User: The target is a lipid/polyisoprenoid-binding YceI-like domain-containing protein from Pedobacter. The site is a patch of its strands and neighboring loops, and the binder is a nanobody, numbered sequentially rather than by an antibody scheme.

Target: MNTFPHQLLGIFFLLFIKFVDAQEYQLNILAESSILLRGNSNVNKFTFTYEKALKLGSSSVRAIASKNTLNIKNAKLDAEVTAFSSGSNLMDRDYRNMMNYRVHPNISIALNQINFVKNYSDDNGTALATVDITIAGEKRTDTLQFNYNKSKGIYRCSSSHQISLRDYKIKPLKKMMGLISLKDQLTVDMIIYLKVD

Starting binder: QVQLVESGGGLVQAGGSLRLSCAASGFTFSGVQMAWYRQAPGKEREWVAAIFGSSGGTKYADSVKGRFTISRDNAKNTVYLQMNSLKPEDTAVYYCYVETLSGYWGQGTQVTVSA

Backbone model:
Amino acid sequence: MNTFPHQLLGIFFLLFIKFVDAQEYQLNILAESSILLRGNSNVNKFTFTYEKALKLGSSSVRAIASKNTLNIKNAKLDAEVTAFSSGSNLMDRDYRNMMNYRVHPNISIALNQINFVKNYSDDNGTALATVDITIAGEKRTDTLQFNYNKSKGIYRCSSSHQISLRDYKIKPLKKMMGLISLKDQLTVDMIIYLKVD
Amino acid sequence: QVQLVESGGGLVQAGGSLRLSCAASGFTFSGVQMAWYRQAPGKEREWVAAIFGSSGGTKYADSVKGRFTISRDNAKNTVYLQMNSLKPEDTAVYYCYVETLSGYWGQGTQVTVSA
Repeated sequence: MNTFPHQLLGIFFLLFIKFVDAQEYQLNILAESSILLRGNSNVNKFTFTYEKALKLGSSSVRAIASKNTLNIKNAKLDAEVTAFSSGSNLMDRDYRNMMNYRVHPNISIALNQINFVKNYSDDNGTALATVDITIAGEKRTDTLQFNYNKSKGIYRCSSSHQISLRDYKIKPLKKMMGLISLKDQLTVDMIIYLKVD
Repeated sequence: QVQLVESGGGLVQAGGSLRLSCAASGFTFSGVQMAWYRQAPGKEREWVAAIFGSSGGTKYADSVKGRFTISRDNAKNTVYLQMNSLKPEDTAVYYCYVETLSGYWGQGTQVTVSA
């Protein structure tokens, strides 16, 4: 076997594979985490708060690091539609019906990639998350800007992001023959506390 | 501009009760999650309880469940922590915290539980 070029290519190929190996992480979302949905009608402002524990679908998350980028698998968060509460039973019922919760019981967020934008210190910075958001059966890829702050092994990640209901094919709610109508834009405030093992 | 002023701390015997208050100003209080944290001497600051802004729903750390109750009065822009069945290990500085994107801390109030 004339193997000098093949042996060199084989060694190079094995070294290349070594550099792209994924790492597994155990992630826990802590109880102090929160999700708020803020919206407007033509007559008032309202807020829905998520009132259940936030859990990842898998406790094991795989990531491949390069320069300023993490490529991520198995990081999916499901939020139950019925776990959001405004403090008004009537408003909660209208929200749940608008979301078609009986067919689509969850809002899902899958994290695919993080791009680090600015590090203020080793423990603080700004990043962009590339996510797939599924609402009422419609999946959209989106980019969320978030601030992160690590203290004592806990990451606090904060983001405020606007979504359009019509991008998810959700008709904005109208009441009283159109005199009261929901605005299309919702703001999602997420504050996620993560422990990485 | 955000201000959180805690009060109601003090010295209390084990088994006793205290009620902490946090007066808030400089932001729209009714829609914001509020929390209590505490820091014992030589320990790291730890979360104690939170109350949602819209529903009034509550969350507690395991160490205080059944003994502590967080509540709020949106008319007074005030959050409370009722602490019952106090133990010496509850001795700490208690901090009010507003859970916004940036977050903001109060100055703290000392709670000391004697044996």

Trial 1 is Q33N in CDR1, where the binder's Gln33 only grazes target Glu32 and Ser34. What does it do to binding?

Advisor: All structures and binding changes here are computed, with no confirmation by measurement. Q33N is predicted to impair binding greatly, so the starting design remains the parent sequence, the best so far. The variant has no reliable placement, and glutamine's faint contacts do not explain so large a loss.

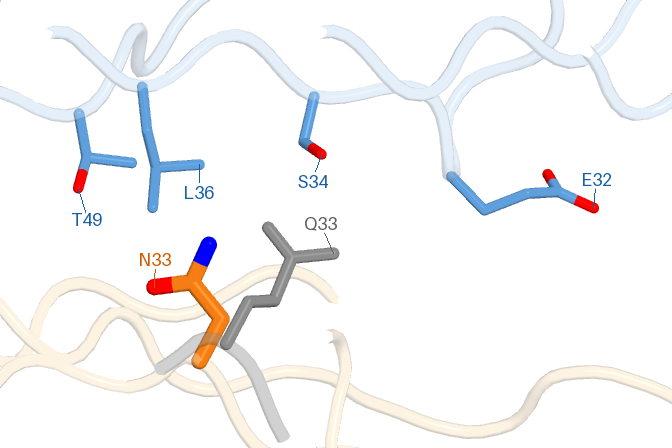
Q33N beside target Glu32, Ser34, Leu36 and Thr49, with the old side chain gray, the new one orange and target residues blue. Here and below, any dashes link polar atoms that lie close in one sampled model; only those that persist from model to model count as bonds in the text.

User: Trial 2 is F52Y in CDR2, where Phe52 rests against target Thr49 and Glu51. In what direction, if any, does binding move?

Advisor: Upward, by prediction, and F52Y joins the parent sequence. Tyr52 lies against the same residues. Its hydroxyl may suit these polar surroundings, though no new contact accounts for the gain.

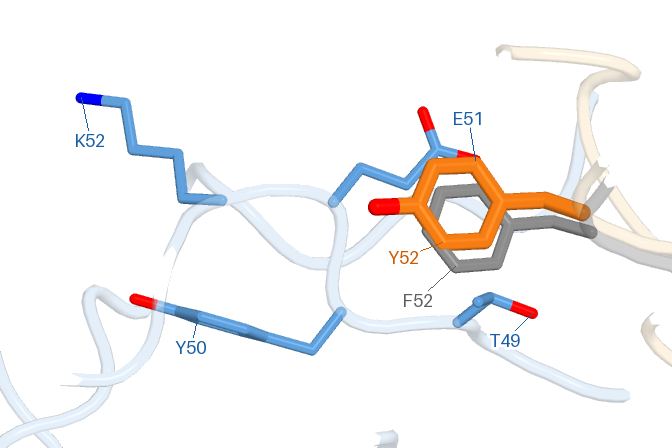
F52Y with target Thr49, Tyr50, Glu51 and Lys52.

User: Trial 3 is T100D in CDR3, where the backbone of Thr100 hydrogen-bonds to target Arg156. Which binds more strongly, variant or parent sequence?

Advisor: The parent sequence, by a wide predicted margin, so Thr100 stays. No dependable complex emerges. Aspartate may be less suited than threonine to holding the backbone in shape for that bond.

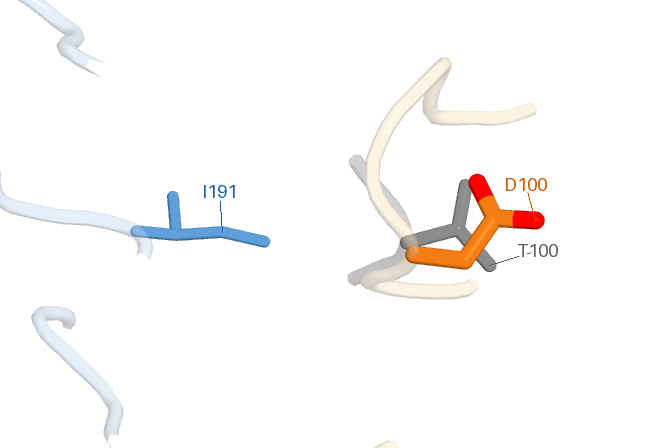
T100D near target Ile191.

User: Trial 4 is K59R in CDR2. Lys59 hydrogen-bonds to the backbone of target Ala31 and Ser33 and leans on that alanine. Would the substitution tighten or loosen the grip?

Advisor: Loosen it, the prediction says, so it is set aside. Arg59 keeps the hydrogen bonds but loses the packing, perhaps because its broader tip fits less closely in this setting.

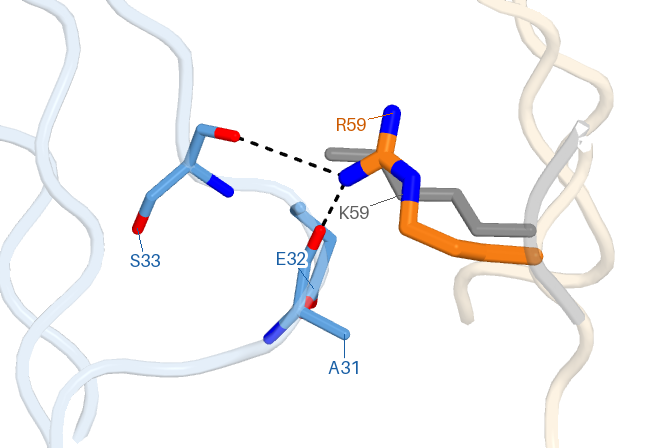
K59R with target Ala31, Glu32 and Ser33.

User: Trial 5 is S102Y in CDR3, where Ser102 just brushes target Arg156. Does it impair binding?

Advisor: Yes, predicted binding is severely impaired, and Ser102 stays. The variant cannot be placed with confidence; there may be too little room for an aromatic ring.

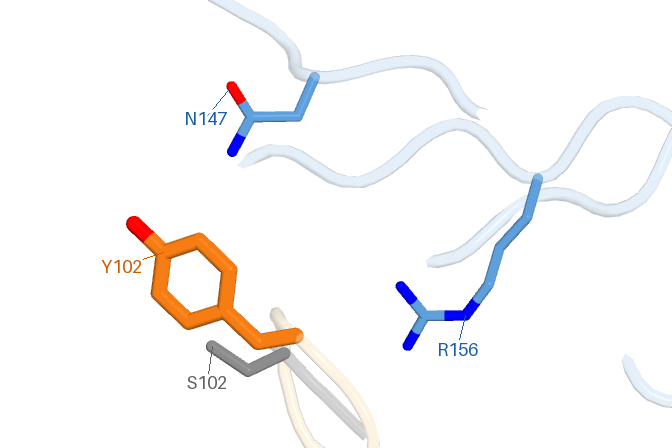
S102Y near target Asn147 and Arg156.

User: Trial 6 combines K59R with L101I in CDR3. Lys59 contacts target Ala31 and Ser33, while the backbone of Leu101 hydrogen-bonds to target Arg156 and Ser158. What does the pair do to binding?

Advisor: It greatly enhances predicted binding, and both substitutions enter the parent sequence. Ile101 keeps the backbone bond to target Arg156 and nestles against target Ser158, Ser159, Ser160, Asp189 and Ile191. Arg59 touches target Ala31 and bonds to its backbone.

Elsewhere, framework Glu44 bonds to the backbone of target Lys152, and framework Glu46 forms a salt bridge with that lysine. Binder Tyr52 trades its contact with target Thr49 for a hydrogen bond to the backbone of target Lys52.

Because K59R alone is unfavorable, L101I appears to drive the gain, at least alongside Arg59. Isoleucine branches near the backbone and favors an extended shape, which may seat CDR3 against the target's strands.

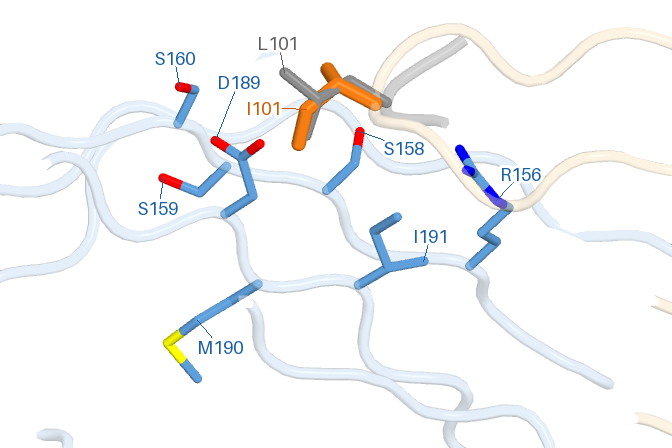
L101I with target Arg156, Ser158, Ser159, Ser160, Asp189 and Ile191.

User: Trial 7 pairs Y52F with I101H. Tyr52 contacts target Glu51 and Lys52, and Ile101 covers that strand patch. Which way, if any, does binding move?

Advisor: Sharply downward in the prediction, and neither is kept. There is no trustworthy bound structure. Phenylalanine lacks tyrosine's hydrogen-bonding hydroxyl, and histidine puts a polar ring in place of a compact hydrocarbon, so both could contribute.

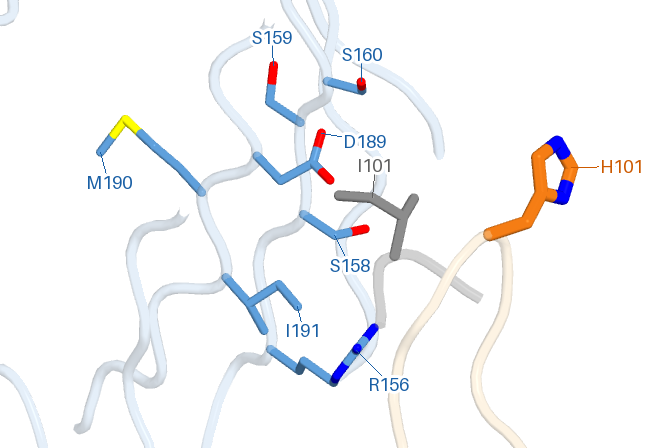
I101H, laid onto the parent sequence's pose, with target Arg156, Ser158, Ser160, Asp189 and Ile191.

User: Trial 8 pairs R59S with E99V. Arg59 contacts target Ala31. Glu99, in CDR3, forms a salt bridge with target Arg156, lies against target Ile191 and Tyr193, and hydrogen-bonds to that tyrosine. How does the variant rank against the parent sequence?

Advisor: The parent sequence is expected to bind far more strongly and is retained. Ser59 hardly reaches target Ala31, and Val99 only skims target Glu32, Ser34, Leu36 and Ile191. Binder Gln33 switches its hydrogen bond from target Glu32 to Ser34, binder Glu46 loses its salt bridge, and binder Ser54 loses its bond to target Thr49. Removing the charge at position 99 plausibly matters, but the two substitutions are not separated.

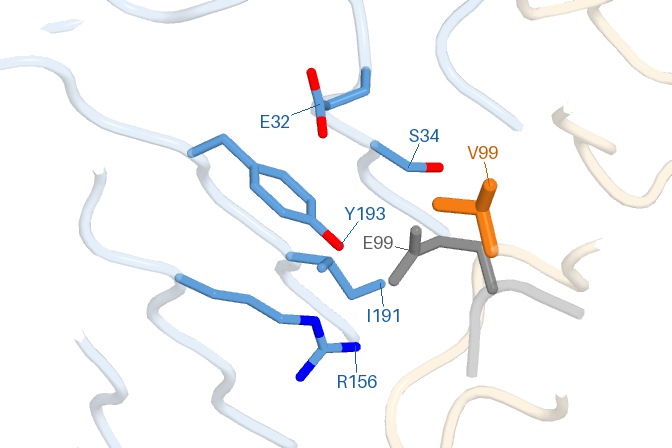
E99V with target Glu32, Ser34, Arg156, Ile191 and Tyr193.

User: Trial 9 is G53D in CDR2, where Gly53 makes faint contact with target Glu51. Would the grip tighten or loosen?

Advisor: It is predicted to loosen greatly, so Gly53 stays. No convincing arrangement emerges. Aspartate may crowd a spot that has room only for glycine, and could also repel the target's glutamate.

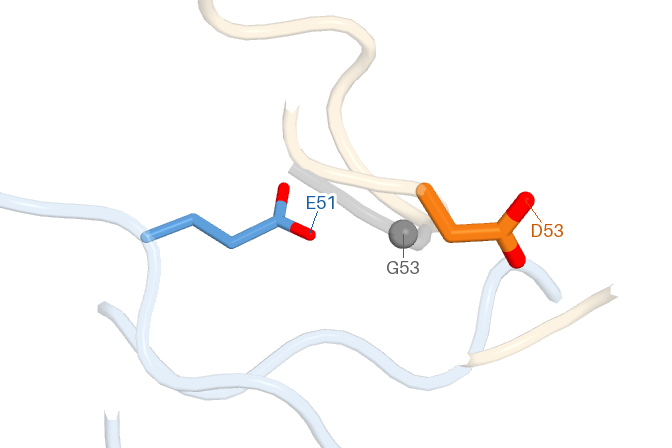
G53D, laid onto the parent sequence's pose, beside target Glu51.

User: Trial 10 combines R59I and I101K, changing the residues that meet target Ala31 and the strand patch around target Ser158. Is binding impaired?

Advisor: Yes, heavily, according to the prediction, and both are dropped. The binder's position is uncertain. Isoleucine cannot supply arginine's side-chain hydrogen bond, and lysine brings a flexible, charged chain into a close fit; either could be responsible.

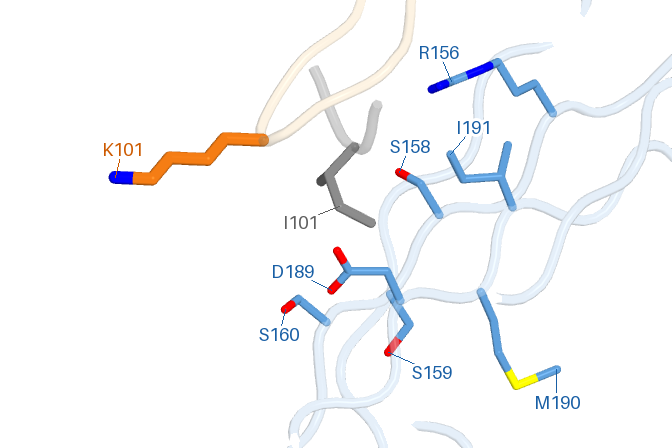
I101K, laid onto the parent sequence's pose, with target Arg156, Ser158, Ser160, Asp189 and Ile191.

User: Trial 11 is G53N, again replacing the glycine that grazes target Glu51. What does it do to binding?

Advisor: It greatly impairs modelled binding, and Gly53 remains. The complex is again unresolved. Since neutral asparagine also fares badly, bulk or lost backbone freedom is a likelier explanation than charge alone.

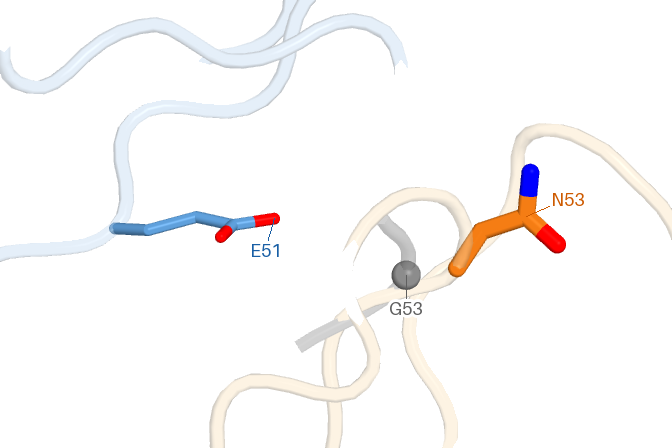
G53N beside target Glu51.

User: Trial 12 is Q33D. In the current parent sequence, Gln33 hydrogen-bonds to the backbone of target Glu32. In what direction, if any, does binding shift?

Advisor: Far downward, as computed, so Gln33 stays. The variant has no reliable placement. Aspartate and asparagine are both shorter than glutamine, suggesting that reach matters here.

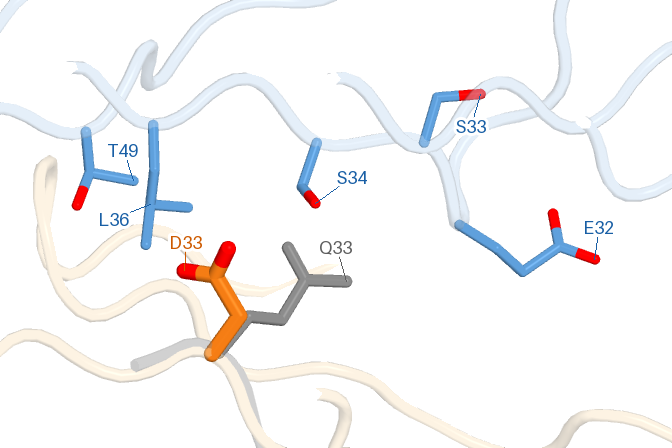
Q33D, laid onto the parent sequence's pose, with target Glu32, Ser33, Ser34, Leu36 and Thr49.

User: Trial 13 pairs G31D with E99S. Gly31, in CDR1, lightly touches target Leu36 and Thr49, while Glu99 engages target Arg156, Ile191 and Tyr193. Which binds more strongly, variant or parent sequence?

Advisor: The parent sequence is predicted to be far stronger and stands unchanged. No clear binding mode appears. Serine cannot form glutamate's salt bridge, though the added aspartate may also do harm.

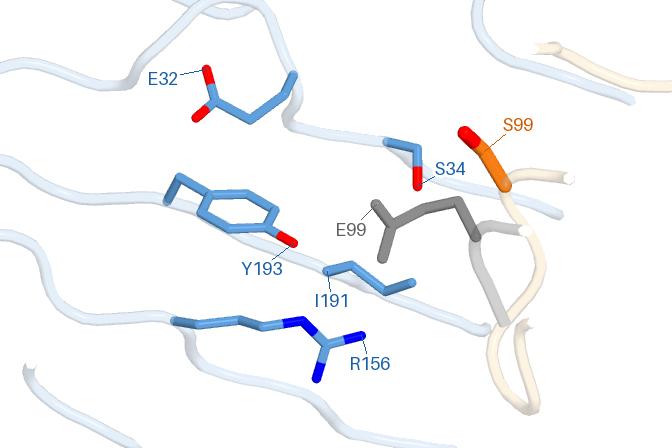
E99S with target Glu32, Ser34, Arg156, Ile191 and Tyr193.

User: Trial 14 is Y97D in CDR3, where Tyr97 hydrogen-bonds to target Arg156. Would it tighten or loosen the grip?

Advisor: Loosen it greatly, by prediction, so Tyr97 is kept. The bound geometry is uncertain. Aspartate could attract arginine, but is probably too short to reach where tyrosine's hydroxyl sits.

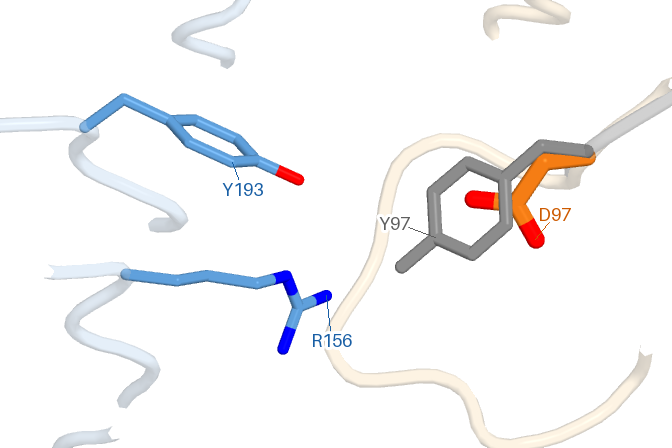
Y97D, laid onto the parent sequence's pose, with target Arg156 and Tyr193.

User: Trial 15 is S54N in CDR2. Ser54 hydrogen-bonds to target Thr49 and the backbone of target Ser85, against which it also rests, and its own backbone bonds to target Glu51. Does the substitution impair binding?

Advisor: No, it improves predicted binding and joins the parent sequence. Asn54 preserves those contacts and extends across target Ser86 and Gly87, while binder Glu44 gains a hydrogen bond to target Ser151. The larger amide seems to cover more of the loop without sacrificing polar bonds.

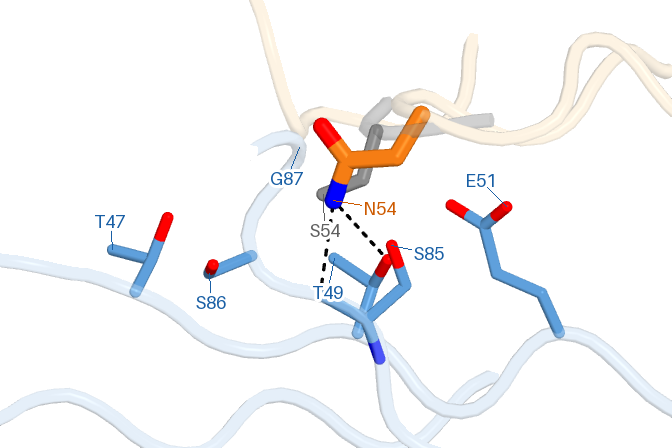
S54N with target Thr49, Glu51, Ser85, Ser86 and Gly87.

User: Which design is best overall, and what does this target want from a binder?

Advisor: The best carries F52Y, S54N, K59R and L101I. It is predicted to bind far better than the start, with a confidently modelled interface.

Final binder: QVQLVESGGGLVQAGGSLRLSCAASGFTFSGVQMAWYRQAPGKEREWVAAIYGNSGGTRYADSVKGRFTISRDNAKNTVYLQMNSLKPEDTAVYYCYVETISGYWGQGTQVTVSA

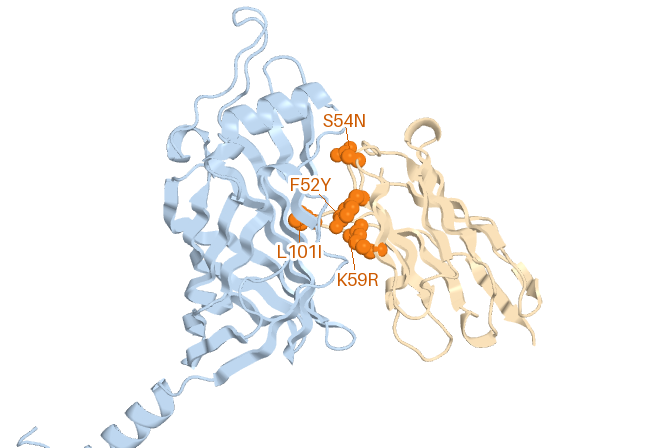
The final complex, with the target pale blue, the binder pale orange and side chains that differ from the start as orange spheres.

In CDR3, the predictions favor surrounding target Arg156 with Tyr97's hydroxyl, Glu99's negative charge and the backbones of Thr100 and Ile101, with the branched isoleucine against the strands. Support for Glu99 comes from its contacts and from paired substitutions only.

In CDR2, they favor tyrosine at 52, glycine at 53 and asparagine at 54, which join Ser55 around target Glu51 and reach the target's Ser85 loop. Binder Gln33, Trp47 and Arg59 hold target Ala31 and Glu32, although arginine is favored only in the company of Ile101. The acidic framework residues Glu44 and Glu46 engage target Lys152.

The predictions argue against shortening binder residue 33, enlarging 53, putting tyrosine at 102, or placing aspartate at 97 or 100 merely because a target arginine is near. Histidine and lysine at 101 also look unpromising, though each appears only with a second substitution.